# Side-chain changes in a minibinder against a DUF1311 domain-containing protein

A tryptophan, flanked by aspartates along one helix, is the landmark of the binding site on this DUF1311 domain-containing protein. Further along, the helix presents aliphatic side chains and lysines, and the target's N-terminal segment lies nearby. All structures and outcomes here are computed predictions, untested by experiment.

Target sequence: MNIKKILCLFLICGAANAHNIDPAKCNNEIQQDDVYWCLMDKYQQSVIALKKEEINAQKRLERFDKNEGKERGLNEDGTLAYDSNIHLARITFPELHRYFIIYREKQCGYASLSIGSLSGYRVPISSLYCKTEMNISQIKWLNDYI

Starting minibinder, 84 residues: SEDDRQAAAILDFVAILPSVVRKYPDALPEDTRKEVLQRADDLAAAIKAKDGTAKQFIRRFMAILDMAIEPLLNAMPFDEIFGN

Computed backbone of the complex, before any changes:
Amino acid sequence: MNIKKILCLFLICGAANAHNIDPAKCNNEIQQDDVYWCLMDKYQQSVIALKKEEINAQKRLERFDKNEGKERGLNEDGTLAYDSNIHLARITFPELHRYFIIYREKQCGYASLSIGSLSGYRVPISSLYCKTEMNISQIKWLNDYI
Amino acid sequence: SEDDRQAAAILDFVAILPSVVRKYPDALPEDTRKEVLQRADDLAAAIKAKDGTAKQFIRRFMAILDMAIEPLLNAMPFDEIFGN
């Protein structure tokens, strides 16, 4: 399976890391369709970068949970013999992602509506900019708190 | 050329996309899945026929990714996405 070719396209066109994803640089394009496609590229880079960071955060939580289990012990069926905030954080992490995606789509959908419907590219440009910035902010949050 | 390299990479990706989409049938709503697969087939045919510019192929490819990439990434195991 050649999923690595998706990553190669994004690595060639830009960084897989949030520090290199700057949607404001798309404002340097002259034509609106070029702005739109520049933002589409930045948005897709941010989607991949967020997924990478979520996997890294999940691995950190799994390591923390495993280390706590070694220190405090497990029941014979492999369940925890104690209450653990780290364990709860690990098992609820998929819900964090789902809630973030729902919120991102709602907020950036509202930003799009506030512009109106008279411009062909202004609405999708605003939405892509909004979603890209939210993805970058979420990546920073994951690094700061997990 | 760079254009030929990009077109070849797009063609390779859209060739595997149907198998990925079928492996994870719950990742995409049914209407989205059908449209992604149809657009992927149409893009592959256009590239093979040299029916378009590199800029057009890249933009059509990005439109397919916009429909599919996030749900597929969320459905796929880490090892399949990023490799070792």

The binder initially makes most of its contacts through helix 3. Its R59 and M62 rest against the tryptophan, target W37, while helix 1 meets the target's N-terminal segment and helix 4 lies against target I55. Each trial is compared with the current lead, meaning the best design up to that point.

## F82I

Versus the starting design, F82I is predicted to bind about equally well, and the change is not kept. In helix 4, phenylalanine lies against target K52 and I55, whereas isoleucine retains only I55. Binder V20 also leaves target M1. A smaller hydrophobic residue appears sufficient in this background.

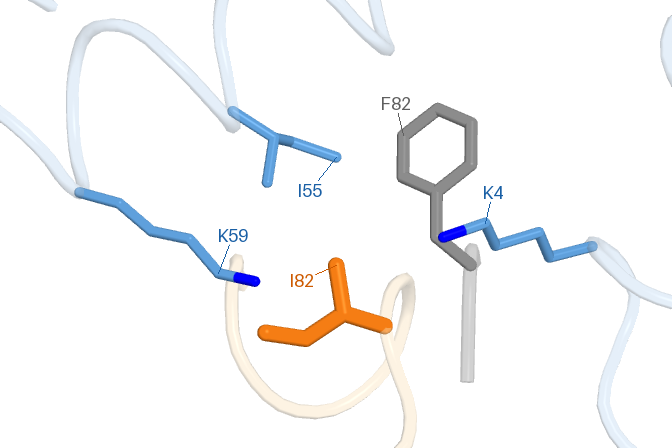
F82I near target K4, I55 and K59, with the old binder laid onto the new pose, the old side chain gray, the new one orange and target residues blue. Dashes in these pictures mark polar contacts in a single prediction; the description keeps to bonds found in a majority of the models.

## I69L+F78P

I69L+F78P is predicted to enhance affinity greatly and becomes the current lead. In helix 3, I69 has no steady partner, but leucine reaches target Q44 and I48. In helix 4, proline keeps target I55 and gives up K59. Binder L73 gains a backbone hydrogen bond to target K51, while M62 loses one to target Q44. Leucine's shape may fit better, and proline may suit the start of a helix, but their contributions are not separated.

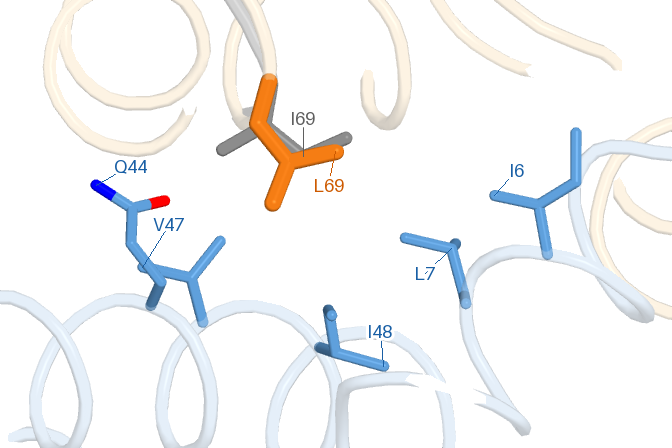
I69L with target I6, L7, Q44, V47 and I48.

## E70F+N74R

The E70F+N74R substitutions sharply reduce predicted affinity. In the current lead, these helix 3 positions make polar contacts: E70 forms a salt bridge with target R104 while touching V47, and N74 hydrogen-bonds to target K51. The variant cannot be placed reliably. Removing an acid and adding a base near positively charged target residues may be responsible.

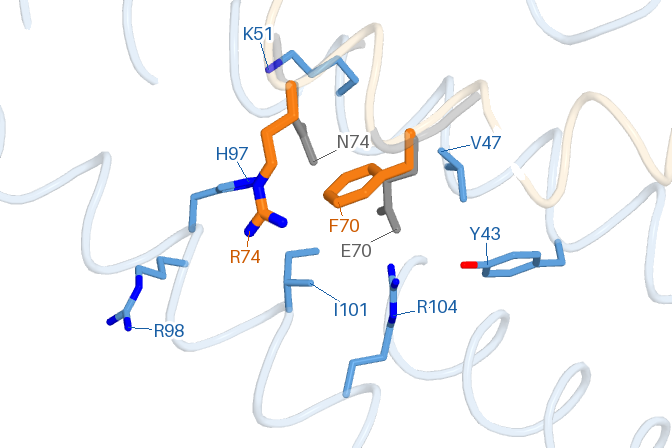
E70F+N74R laid onto the earlier pose, near target V47, K51, H97 and R104.

## R5Y+I16F

With R5Y+I16F in the binder, computed affinity falls steeply. Both positions lie in helix 1, where R5 grazes target L9 and I16 contacts target M1. No dependable binding arrangement emerges with the aromatic replacements, and the sparse original contacts do not explain so large a loss.

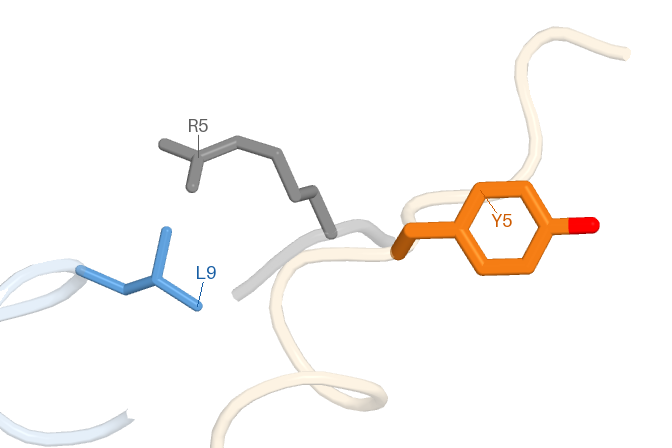
R5Y laid onto the earlier pose, beside target L9.

## A63E

A63E appears inconsequential for predicted binding and is not retained. Alanine in helix 3 only brushes target W37, while the longer glutamate settles against it. The acid gains no salt bridge, so the added contact may be worth little.

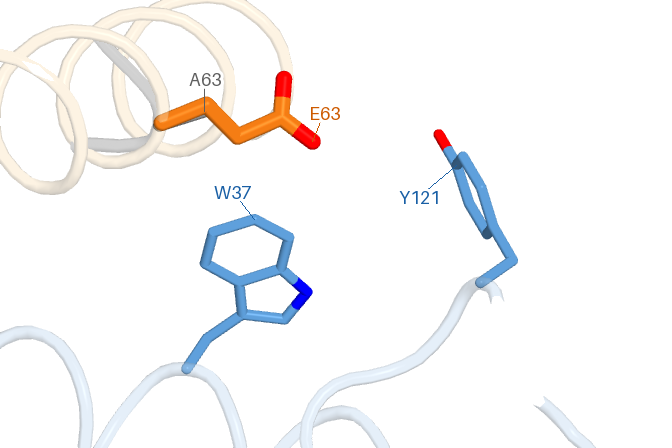
A63E with target W37 and Y121.

## F13S+N74R

On this prediction, F13S+N74R would make binding much weaker. The changes remove a helix 1 ring that touches target I6 and the helix 3 amide that bonds to target K51, leaving the binder's placement uncertain. N74R has now appeared in two unfavorable pairs, which suggests that arginine is unwelcome beside that lysine, although neither trial isolates it.

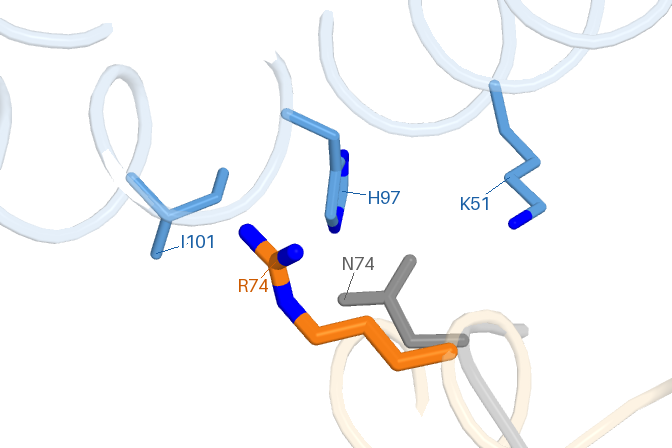
N74R laid onto the earlier pose, near target K51, H97 and I101.

## I16Y

Versus the current lead, I16Y is expected to bind about as well, so the lead stands. Tyrosine preserves the helix 1 contact with target M1, hydrogen-bonds to its backbone and reaches target I6. Binder L69 also gains target V47. Contacts at a potentially mobile chain end may contribute little.

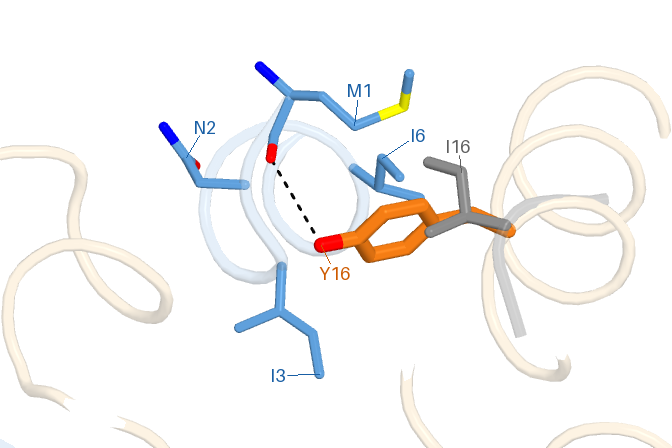
I16Y with target M1, N2, I3 and I6.

## L73Y+P78F

L73Y+P78F, compared with the current lead, is predicted to reduce affinity greatly. In helix 3, tyrosine adds target L7 and V47 to leucine's partners, I48 and K51. The restored phenylalanine in helix 4 extends beyond target I55 to Q58 and F93. However, binder positions 73 and 74 lose their hydrogen bonds to target K51, and binder I58 leaves target F10. The bulkier rings may gain surface at the expense of fit.

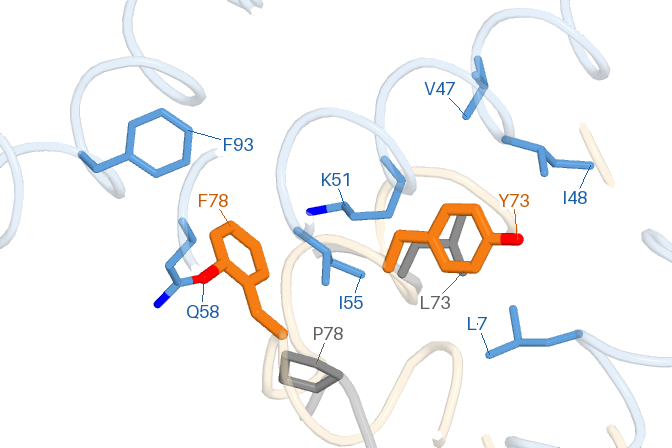
L73Y+P78F with target L7, V47, I48, K51, I55, Q58 and F93.

## K55R+E70M

The K55R+E70M substitutions strongly reduce modelled affinity. Both alter helix 3 salt bridges, from K55 to target D34 and from E70 to target R104, and the resulting complex is too uncertain to interpret. Arginine conserves its position's charge and methionine does not, making E70M the likelier cause, though K55R may contribute.

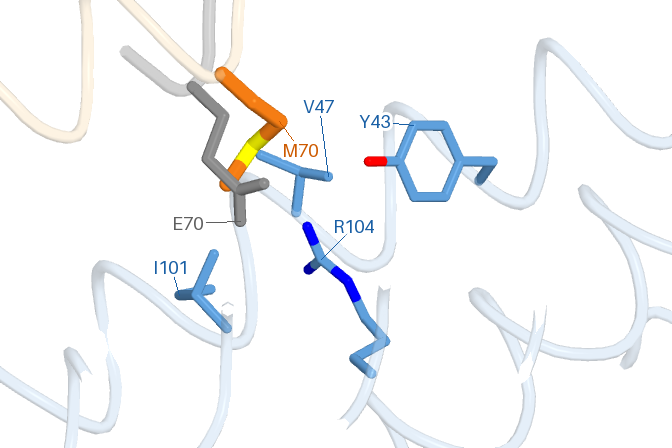
E70M with target Y43, V47, I101 and R104.

## F82D

When F82D enters the binder, predicted affinity drops sharply. In the current lead, this helix 4 ring sits among target K4, I48, K51, K52 and I55, with a backbone hydrogen bond to K4. Aspartate yields no trustworthy placement despite the nearby lysines. Given the earlier tolerance of isoleucine, this patch seems to need hydrophobic surface more than a complementary charge.

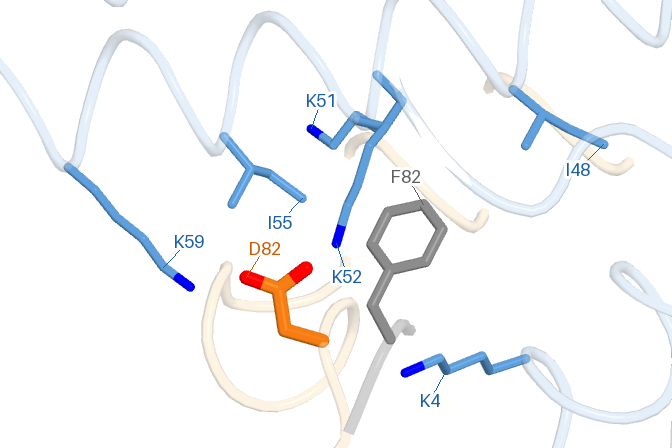
F82D laid onto the earlier pose, among target K4, I48, K51, K52 and I55.

## M62E+L65F

M62E+L65F appears highly detrimental to predicted binding. In helix 3, methionine spans target W37, M40 and D41. Glutamate keeps W37 and gains a backbone hydrogen bond to target Q44, but brings its negative charge close to D41. Phenylalanine at 65 retains target Q44 and adds L7. Elsewhere, binder L69 gains target V47, while binder I58 and N74 lose target F10 and K51, respectively. Charge repulsion is a plausible cause, although the larger ring could also disturb the fit.

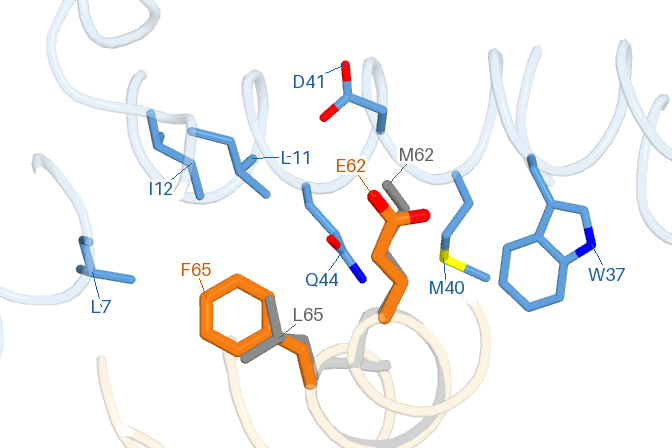
M62E+L65F with target L7, W37, M40, D41 and Q44.

## F13A

On this prediction, F13A would make binding stronger, and it joins I69L+F78P in the current lead. Phenylalanine touches target I6, whereas alanine meets both I6 and L9. Binder I16 gains target K5, and binder L17 and F61 both gain target I6. Removing the ring probably lets helix 1 and the target's N-terminal helix sit closer together.

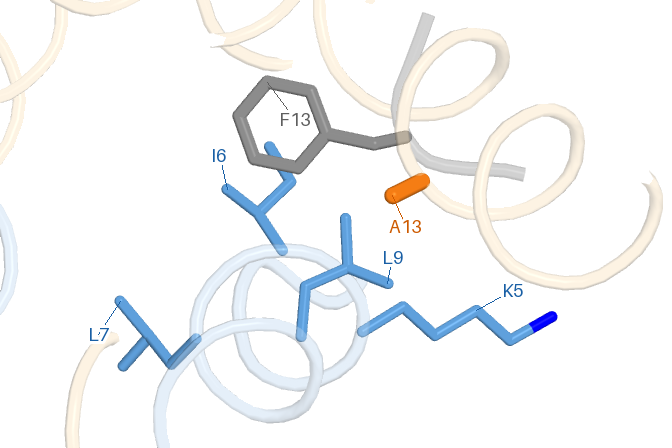
F13A with target K5, I6, L7 and L9.

## E70L

Versus the new lead, E70L is predicted to bind worse. Leucine maintains the contact with target V47 but cannot form the salt bridge to R104. Binder N74 also loses its hydrogen bond to target K51, although L69 gains target Q44. This single change suggests that glutamate's charge supplies something that nonpolar contact cannot replace.

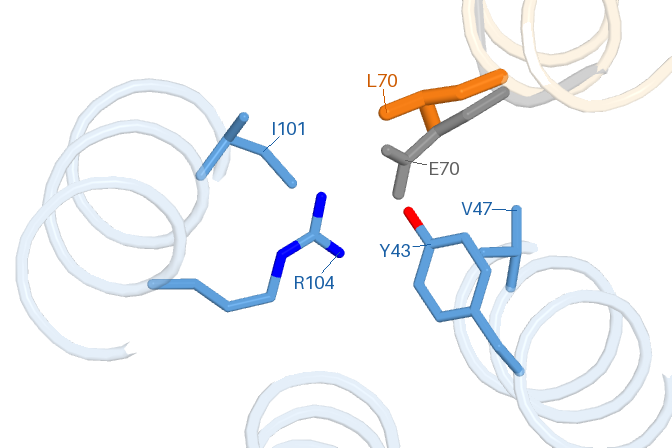
E70L with target Y43, V47, I101 and R104.

## I16A+M62L

I16A+M62L is predicted to roughly preserve affinity and is not carried forward. Alanine in helix 1 retains target K5 and adds N2. Leucine in helix 3 keeps target F10, W37, M40 and D41 but loses Q44, including the backbone hydrogen bond. Binder A63 and L65 pick up target W37 and Q44, respectively. Leucine apparently covers much the same surface as methionine.

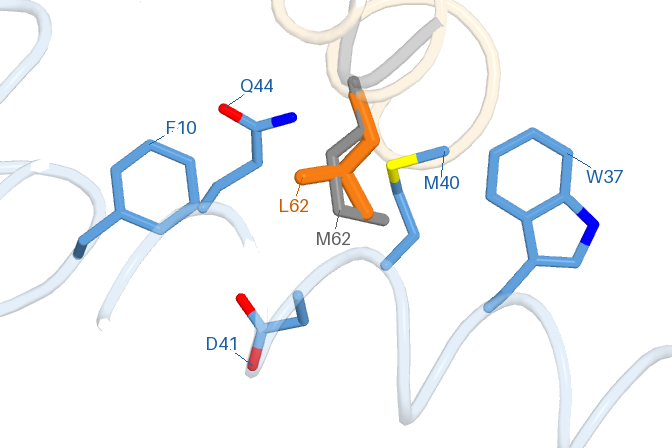
M62L with target F10, W37, M40, D41 and Q44.

## G83E

The G83E substitution is about neutral for computed affinity, leaving the lead unchanged. Glycine in the binder's terminal loop makes a backbone hydrogen bond to target K4, which glutamate merely skims. That bond seems dispensable, and no salt bridge replaces it.

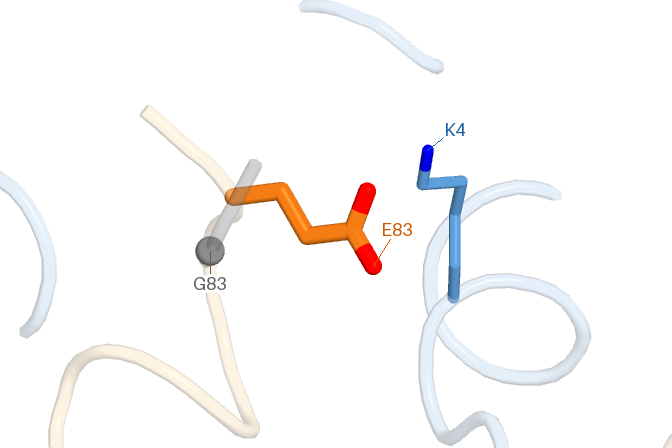
G83E beside target K4.

## E70R

With E70R in the binder, expected affinity falls steeply. The helix 3 glutamate that pairs with target R104 becomes positively charged, and no credible bound arrangement remains. Repulsion between the arginines would explain why reversing this charge costs more than removing it with leucine.

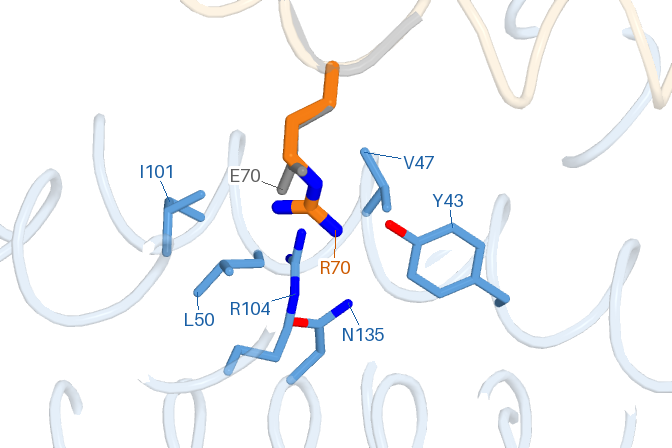
E70R laid onto the earlier pose, near target Y43, V47, I101 and R104.

## E80Q

E80Q appears to matter little for predicted binding and is not adopted. Both the acid and the amide at this helix 4 position make only glancing contact with target M1 and I3, so the charge probably has little role at the interface.

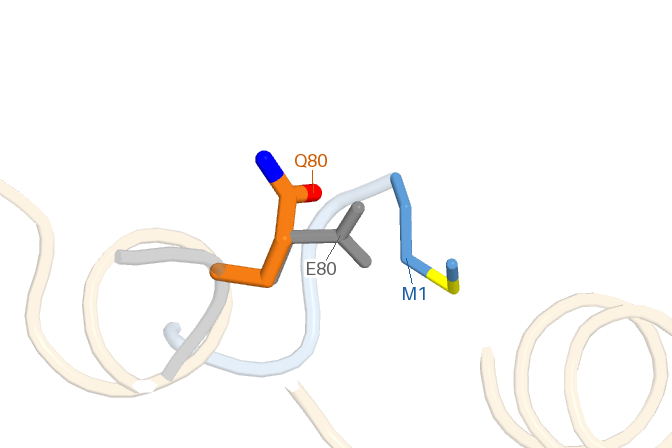
E80Q beside target M1.

## Y24R+L73I

On this prediction, Y24R+L73I would make binding far weaker. Loop position 24 has no stable target contact before or after. In helix 3, isoleucine keeps target I48, loses both packing and backbone bonding with K51, and meets L9 and V47 as the binder adopts a different pose. Branching near the backbone may fit poorly here, but an indirect effect of Y24R cannot be excluded.

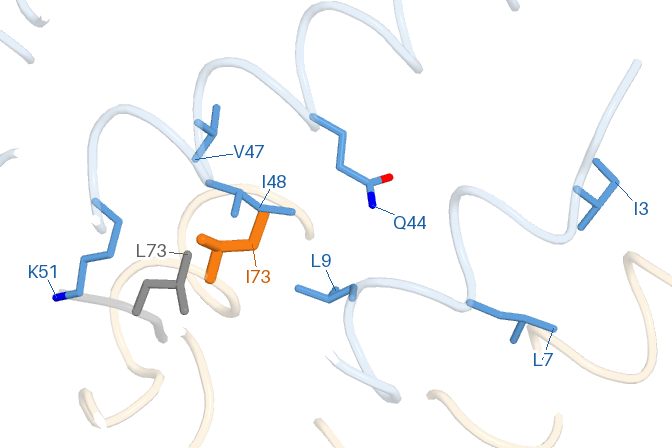
L73I with target L9, V47, I48 and K51.

## The final design: F13A+I69L+F78P

The best design of the series carries F13A+I69L+F78P. It is predicted to bind far better than the start, and its interface is modelled with confidence.

Final sequence: SEDDRQAAAILDAVAILPSVVRKYPDALPEDTRKEVLQRADDLAAAIKAKDGTAKQFIRRFMAILDMALEPLLNAMPPDEIFGN

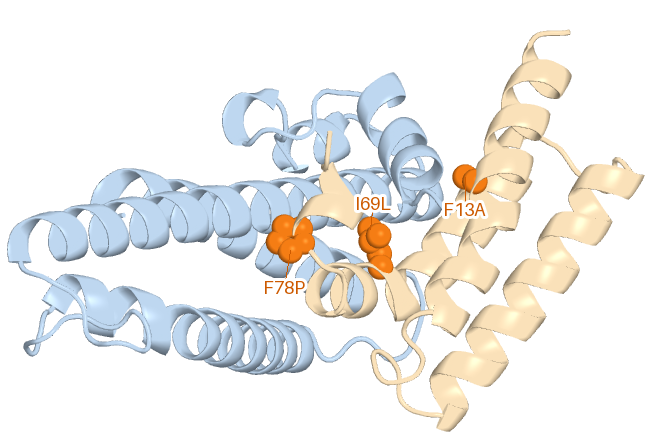
The final complex, with the target pale blue, the binder pale orange and the side chains of F13A+I69L+F78P as orange spheres.

The predictions favor an aliphatic face on binder helix 3, with methionine or perhaps leucine at 62 against target F10, W37 and M40, and leucines at 69 and 73 against target I48. Polar contacts frame this face: binder K55 and R59 pair with the target's D33 and D34 patch, and binder N74 bonds to target K51 and H97. The best-supported charge preference is for glutamate at binder position 70, opposite target R104.

On the flanks, the predictions favor a small alanine at binder position 13 against target I6 and L9, and a hydrophobic residue at 82 against target I55. Proline at 78 is favored in combination with L69. Binder positions 63, 80 and 83 tolerate the changes tried. The predictions argue against removing or reversing the charge at 70 and against aspartate at 82. Less certainly, because the evidence comes from paired changes, they also disfavor an acid at 62, arginine at 74, and an aromatic or β-branched residue at 73.